# Editing a nanobody against a DUF4926 domain-containing protein

Target, a DUF4926 domain-containing protein from Entotheonella (possibly one domain of it): MMQKKPTCYDVVAVLQDVPDQGVKAGWVGTVVEVLDEDIFLVEFADTQGRTLLLPTLSGKKLLVLDALHAELTPV

Starting nanobody (VHH): QVQLQESGGGLVQPGGSLRLSCAASGSPVSKLTMGWYRQPPGKQREWVATITGRGRTYYADSVKGRFAISRDNAKNTVYLQMNDLKPEDTAVYYCNAEEGEKSSWGQGTQVTVSS

Predicted starting complex, target first:
């Protein structure tokens, strides 16, 4: 299966807790910048679209969701 | 381990300006993603602004055009210039630095905007 690296504006799911940054497995966010080969700036927003957290995360802890998958399973 | 020391908070009138500083040690700010969060009285902490190691800046909608985040690599310090301050900007402001998956926070500095 082809692994997809996150790019800007990809929707991603967090695969495991990142306690130092207050991020939990199962959270869904949006990549806003690629910072390094494996480090991404990810936005997590509330239901009104306000950004709650803008952490840096390793791509090893992210799963890129396609548009159809994100619409059907909002994990 | 990155350590952060904030300064520059205080009491200011509506329409006024303040400049917050966040001095970093333990890593060059050019390797850090740094930013500011704030916690208004009785509310959740909210994101304000971020500057990445490459110098890209990001702002919450509520502060765009009024606040500016910047960086001085020689002083290893990040700044938040806050202009046209409003009572709703009253909060404790926290500096944050992230290197890879490691996150560090300052102790916070109070900004109060009041007549």
């Amino acid at each position: 299966m082809m692994q997809k690296k996150p790019t800007c504006y990809d929707v991603v799911a967090v695969l495991q807790d990142v306690p130092d940054q207050g991020v939990k497995a199962g959270w869904v966010g949006t990549v806003v910048e690629v910072l390094d080969e494996d480090i991404f700036l990810v936005e997590f927003a509330d239901t009104q679209g306000r950004t709650l957290l803008l952490p840096t995360l390793s791509g090893k802890k992210l799963l890129v969701l396609d548009a159809l998958h994100a619409e059907l399973t909002p994990v | 381990q990155v350590q952060l020391q904030e300064s520059g908070g205080g009491l200011v009138q509506p329409g006024g300006s303040l400049r917050l500083s966040c001095a970093a040690s333990g890593s060059p700010v050019s390797k850090l993603t740094m930013g500011w969060y704030r916690q208004p009285p009785g509310k959740q902490r909210e994101w304000v602004a971020t500057i990445t190691g490459r110098g890209r800046t990001y702002y919450a909608d509520s502060v765009k055009g009024r606040f500016a985040i910047s960086r001085d690599n020689a002083k290893n310090t990040v700044y938040l210039q806050m202009n046209d301050l409003k009572p709703e900007d009253t909060a404790v402001y926290y500096c944050n630095a992230e290197e890879g998956e490691k996150s560090s926070w300052g102790q916070g500095t109070q900004v109060t905007v009041s007549s």

The target site combines hydrophobic residues (Leu35, Leu41, Leu54) with polar ones (Gln21, Glu33, Thr56, Lys61). Nanobody CDR2 starts beside target Glu33, the framework covers target Leu54, and CDR3 runs past target Thr56 toward Lys61. Numbering is sequential along each chain, without an antibody scheme.

All structures and outcomes here are computed, and none has been tested experimentally. Each round edits the parent, the best design so far, and edited residues always belong to the nanobody.

## Round 1: Arg54 to Lys, Glu98 to Met

Changing Arg54 to Lys in CDR2 and Glu98 to Met in CDR3 comes out ahead in the prediction. Lys54 keeps the hydrogen bond to the target's Val34 backbone. Met98 gives up a hydrogen bond to the target's Thr56 backbone but adds Pro55 to its contacts with Gln21 and Thr56, plausibly suiting that nonpolar ring. Both edits enter the parent.

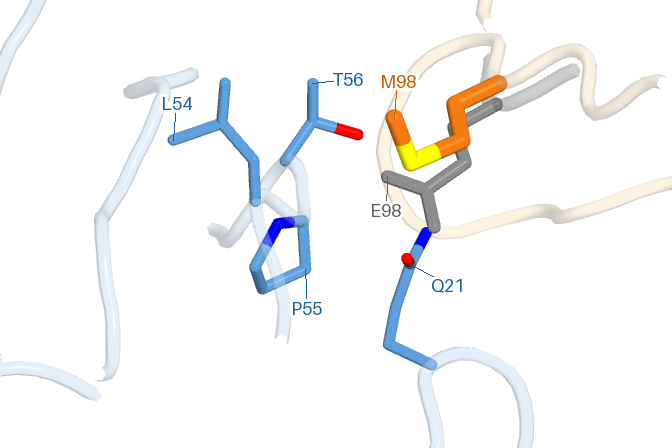
Glu98 to Met beside target Gln21, Pro55 and Thr56, with the old side chain gray, the new one orange and target residues blue. Only one of the repeated predictions is pictured each time, with dashes for its possible hydrogen bonds; the description keeps to bonds found in a majority of the models.

## Round 2: Thr50 to Lys, Lys102 to Asp

With Thr50 to Lys in CDR2 and Lys102 to Asp in CDR3, the predicted effect is negative. Lys50 still touches target Leu54, but nanobody Tyr37 loses its hydrogen bond to that backbone, perhaps through crowding. Position 102 goes from marginal contact to nothing steady. The parent stays.

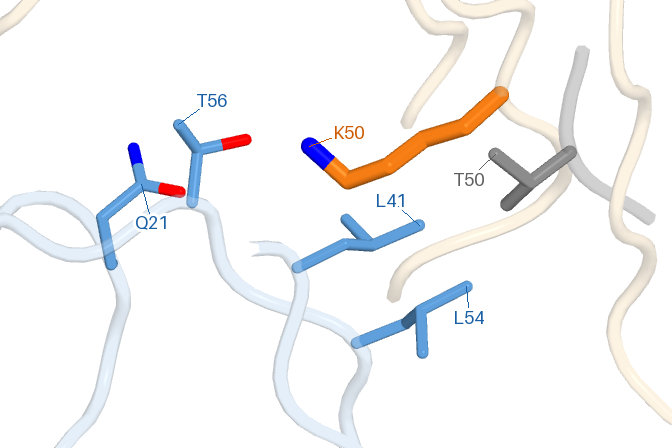
Thr50 to Lys near target Leu41, Leu54 and Thr56.

## Round 3: Lys102 to Glu, Ser103 to Arg

The CDR3 pair Lys102 to Glu and Ser103 to Arg is inferior by the score. Arg103 gains a hydrogen bond to target Gln21, which Glu102 only grazes, but nanobody Tyr37 loses its hold on target Leu53 and Leu54. Neither edit is kept.

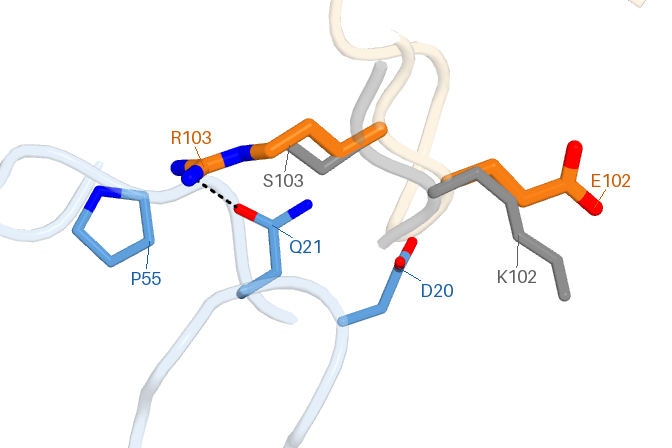
Ser103 to Arg and Lys102 to Glu near target Asp20 and Gln21.

## Round 4: Thr50 to Ala, Glu101 to Gln

Thr50 to Ala with Glu101 to Gln, in CDR3, is predicted to bind more weakly. The smaller Ala50 scarcely reaches target Leu54. Neutral Gln101 preserves the backbone hydrogen bonds but loses the salt bridge to target Lys61 and contact with Val18. Either edit could be responsible, and both are dropped.

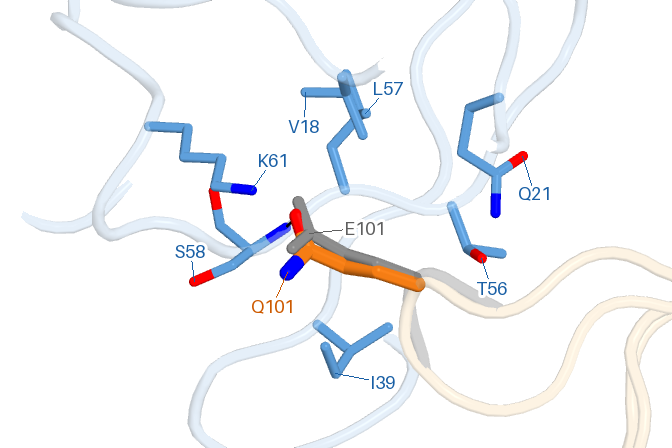
Glu101 to Gln among target Val18, Leu57, Ser58 and Lys61.

## Round 5: Tyr58 to Val, Glu101 to Tyr

Tyr58 to Val in CDR2, together with Glu101 to Tyr, comes out far behind in the prediction. The model cannot place this nanobody reliably. Valine cannot reproduce tyrosine's hydrogen bond to target Glu33, and Tyr101 offers no charge for target Lys61, so both anchors may suffer. The parent stands.

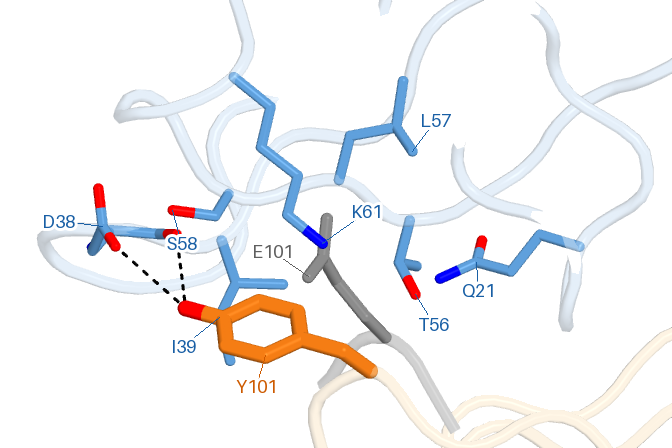
Glu101 to Tyr near target Gln21, Ser58 and Lys61.

## Round 6: Thr52 to Val, Tyr58 to His

The CDR2 edits Thr52 to Val and Tyr58 to His are superior by the score. Val52 loses a hydrogen bond to target Glu33 but presents a wholly nonpolar side chain to Leu35. His58 retains its Glu33 hydrogen bond while releasing target Leu41 and Leu54. Framework Trp47 gains a backbone hydrogen bond with target Thr51, suggesting a shift in seating. Both edits carry forward.

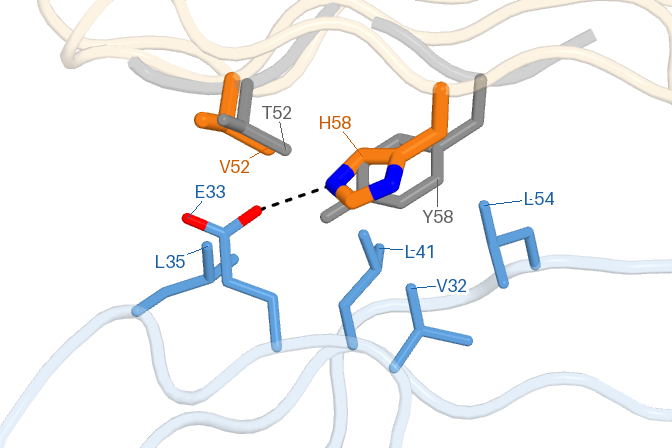
Tyr58 to His and Thr52 to Val beside target Val32, Glu33 and Leu35.

## Round 7: Thr33 to His, Gly53 to Ser

For Thr33 to His in CDR1 and Gly53 to Ser in CDR2, the predicted effect is positive. The larger His33 reaches target Leu35 as well as Thr56. Position 53 has no steady contact before or after, so histidine is the likelier contributor, though it is not tested alone. This becomes the parent.

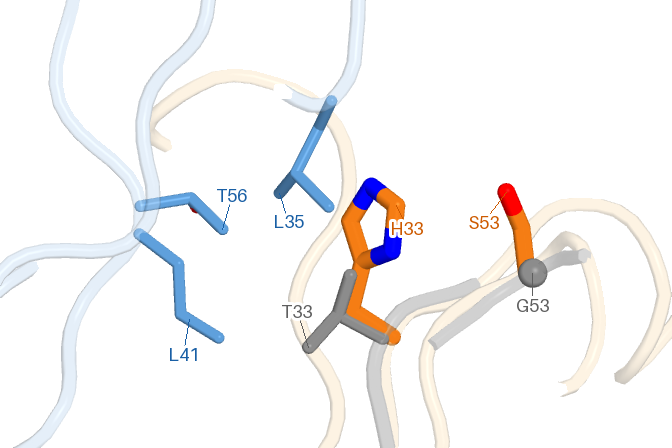
Thr33 to His and Gly53 to Ser, with target Leu35, Leu41 and Thr56.

## Round 8: Arg56 to Lys, Ser103 to Lys

Arg56 to Lys in CDR2, with Ser103 to Lys, is predicted to bind much more weakly. Despite keeping the charge, Lys56 loses the salt bridge to target Glu33 and hardly touches it. Lys103 contacts target Gln21, as serine does. Both are discarded.

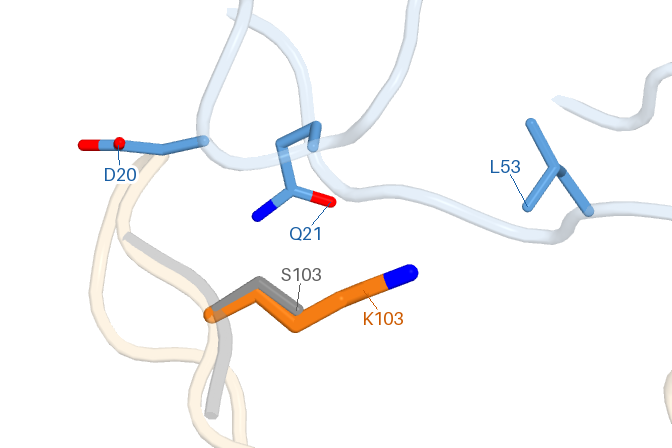
Ser103 to Lys near target Asp20, Gln21 and Leu53.

## Round 9: Met98 to Ile, Ser103 to Asn

Met98 to Ile plus Ser103 to Asn is far inferior by the score. No dependable binding arrangement emerges. Both parent residues touch target Gln21, and branched isoleucine may fit there less readily than flexible methionine. The parent is retained.

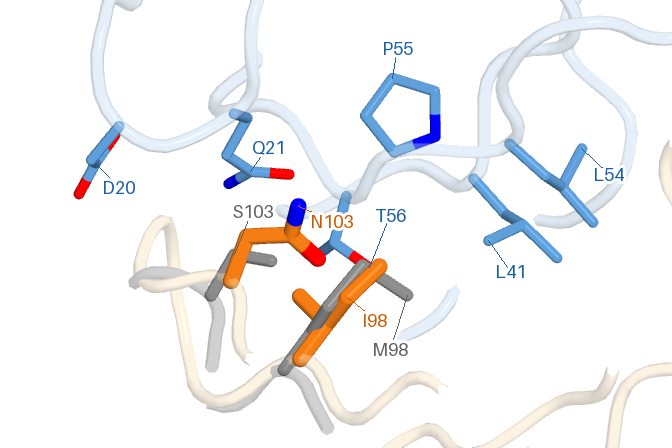
Met98 to Ile and Ser103 to Asn near target Gln21, Pro55 and Thr56.

## Round 10: His33 to Thr, Met98 to Arg

The predicted effect of His33 to Thr with Met98 to Arg is strongly negative. The complex is too uncertain to assign contacts. Earlier parents accommodate Thr33, so suspicion falls on placing a bulky charge beside target Pro55. Neither edit carries forward.

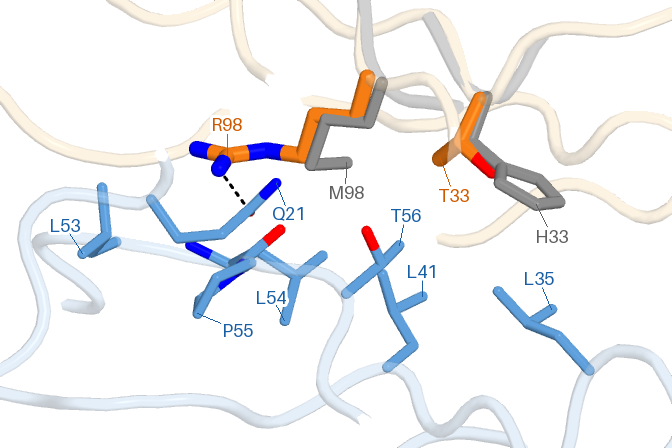
Met98 to Arg and His33 to Thr near target Leu35, Pro55 and Thr56.

## Round 11: Arg56 to Thr, Glu101 to Arg

Combining Arg56 to Thr and Glu101 to Arg puts the design far behind in the prediction. Its placement is unreliable. The edits remove the salt-bridge partners of target Glu33 and Lys61, and Arg101 may repel that lysine. The parent remains.

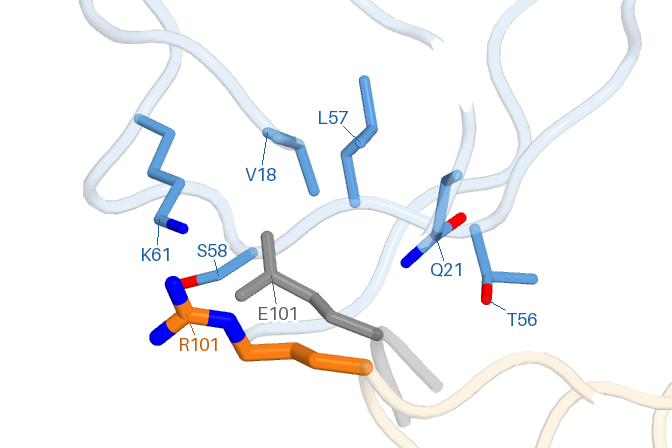
Glu101 to Arg near target Val18, Ser58 and Lys61.

## Round 12: Val52 to Ile, Ser103 to Ile

Val52 to Ile with Ser103 to Ile is predicted to bind more weakly. Ile52 touches target Glu33 as well as Leu35, and Ile103 still meets target Gln21. However, nanobody Met98 loses target Gln21 and nanobody Glu101 loses target Val18, hinting that CDR3 is disturbed. Both edits are dropped.

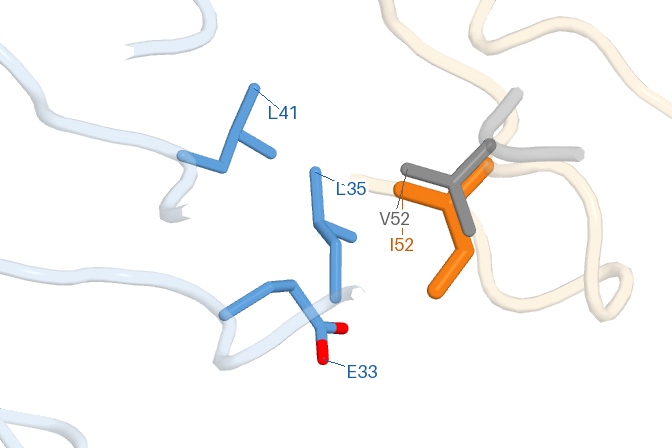
Val52 to Ile beside target Glu33, Leu35 and Leu41.

## Round 13: His33 to Thr, His58 to Tyr

Reverting His33 to Thr and His58 to Tyr is inferior by the score. Thr33 no longer reaches target Leu35. Tyr58 regains target Leu41, but nanobody Arg56 loses its packing against target Glu33. The histidines stay, supported as a pair.

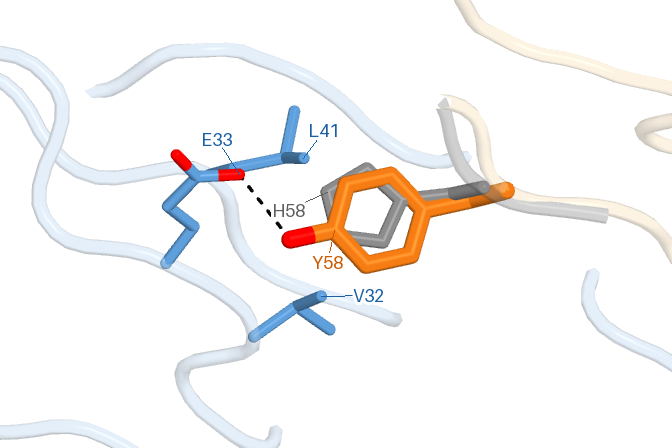
His58 to Tyr beside target Val32, Glu33 and Leu41.

## Round 14: Arg56 to Asn, Gly100 to Tyr

Arg56 to Asn, with Gly100 to Tyr in CDR3, comes out about level in the prediction. Asn56 replaces the salt bridge to target Glu33 with a hydrogen bond. Tyr100 keeps the backbone hydrogen bond to target Thr56 and adds contact with Ile39. Gains and losses may cancel, and the parent is unchanged.

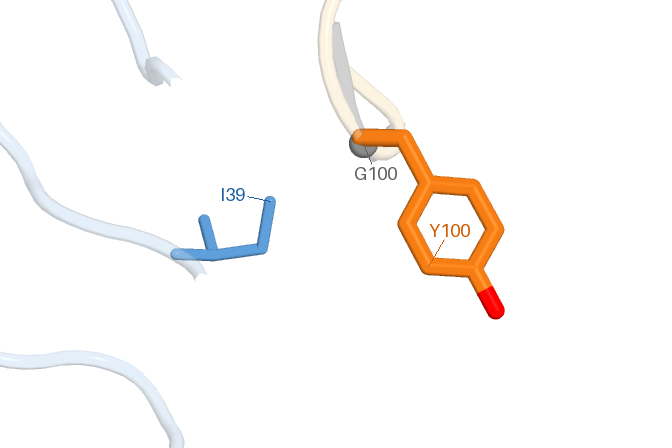
Gly100 to Tyr beside target Ile39.

## Round 15: Thr50 to Arg, Glu101 to Asp

Thr50 to Arg with Glu101 to Asp has a strongly negative predicted effect. The shorter Asp101 keeps the salt bridge to target Lys61 but loses Val18, Gln21 and Ser58. Nanobody Arg50 gains a hydrogen bond to the target's Leu54 backbone, while framework contacts with target Arg50, Thr51 and Leu52 are lost. Neither edit is kept.

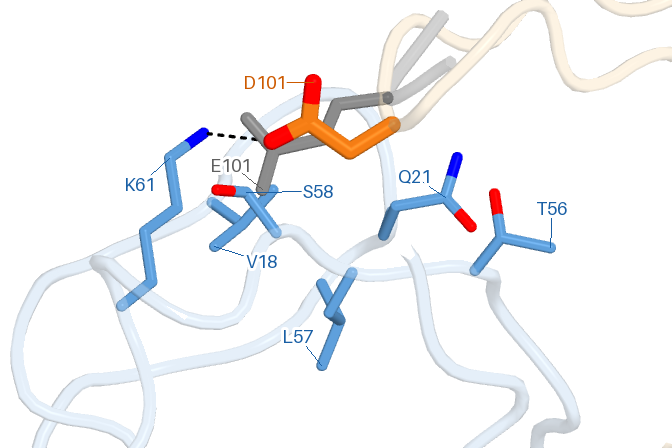
Glu101 to Asp among target Val18, Leu57, Ser58 and Lys61.

## Round 16: Arg56 to Thr, Ser103 to Lys

Much weaker binding is predicted for Arg56 to Thr with Ser103 to Lys. Nanobody Thr56 trades the salt bridge to target Glu33 for a hydrogen bond, and nanobody Lys54 forms one instead. Lys103 touches target Gln21, which nanobody Met98 releases. These contacts do not explain so large a drop, although Lys103 is shared with round 8. The parent stays.

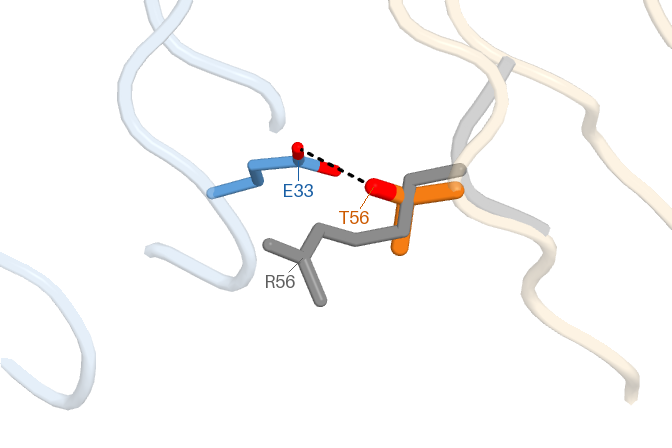
Arg56 to Thr beside target Glu33.

## Round 17: His33 to Leu, Glu101 to Asn

His33 to Leu with Glu101 to Asn is markedly inferior by the score. The model finds no trustworthy placement. Short, neutral asparagine probably cannot replace glutamate at target Lys61, and leucine's share is unknown. Both are discarded.

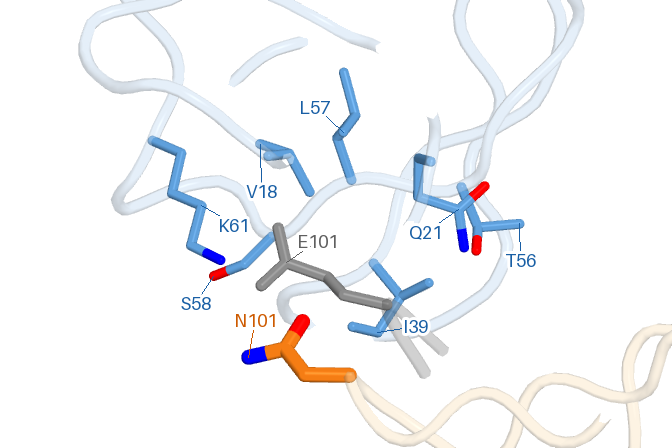
Glu101 to Asn near target Val18, Ser58 and Lys61.

## Round 18: Val52 to Ile, Gly100 to Ser

For Val52 to Ile with Gly100 to Ser, the predicted effect is roughly neutral. Contact with target Leu35 and the backbone hydrogen bond to target Thr56 both persist. Ile52 thus appears tolerated, pointing toward Ile103 as the liability in round 12. The parent is retained.

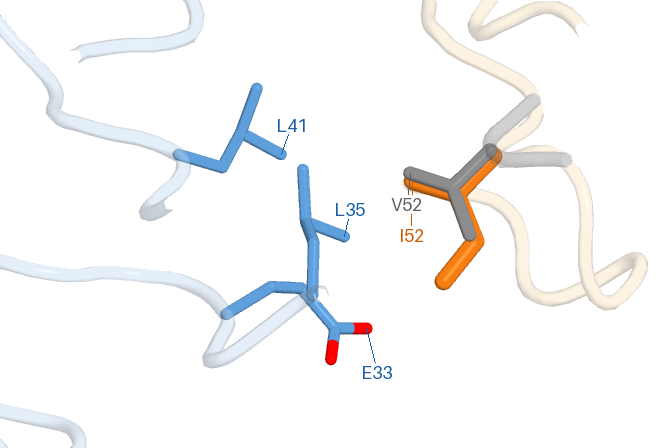
Val52 to Ile near target Glu33, Leu35 and Leu41.

## Final design and target preferences

The best design is that of round 7, carrying His33, Val52, Ser53, Lys54, His58 and Met98. It comes out far ahead of the start in the prediction, with a confidently modelled interface.

Final nanobody: QVQLQESGGGLVQPGGSLRLSCAASGSPVSKLHMGWYRQPPGKQREWVATIVSKGRTHYADSVKGRFAISRDNAKNTVYLQMNDLKPEDTAVYYCNAMEGEKSSWGQGTQVTVSS

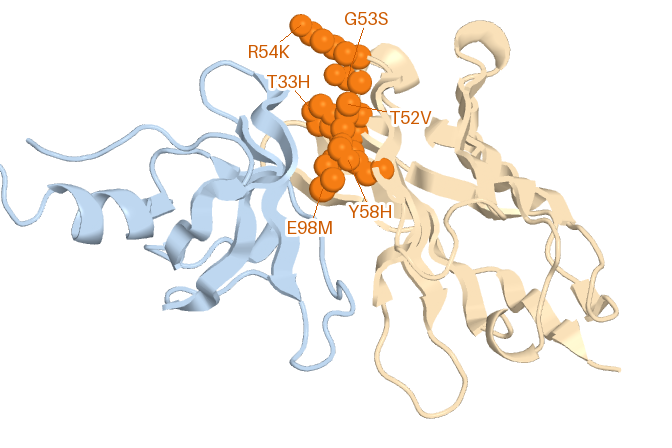
The final complex, with the target pale blue, the nanobody pale orange and side chains that differ from the start as orange spheres.

Because all edits come in pairs, individual preferences are inferences. In CDR3, the predictions favor a flexible nonpolar Met98 against target Pro55, a small Ser103 beside target Gln21, and Glu101, with both the charge for target Lys61 and the length to reach Val18. Position 100 binds through its backbone and tolerates varied side chains.

Target Leu35 is best served by nanobody His33 and an aliphatic residue at 52. Target Glu33 favors hydrogen-bond donors, namely nanobody His58 and Arg56, though Asn56 holds level when paired with Tyr100. Framework Tyr37, Gln44, Glu46 and Trp47 hold the target loop from Arg50 to Leu54.

The predictions argue against replacing nanobody Glu101, putting Ile or Arg at 98, enlarging Ser103, or introducing long cationic side chains at nanobody position 50, where framework contacts are lost.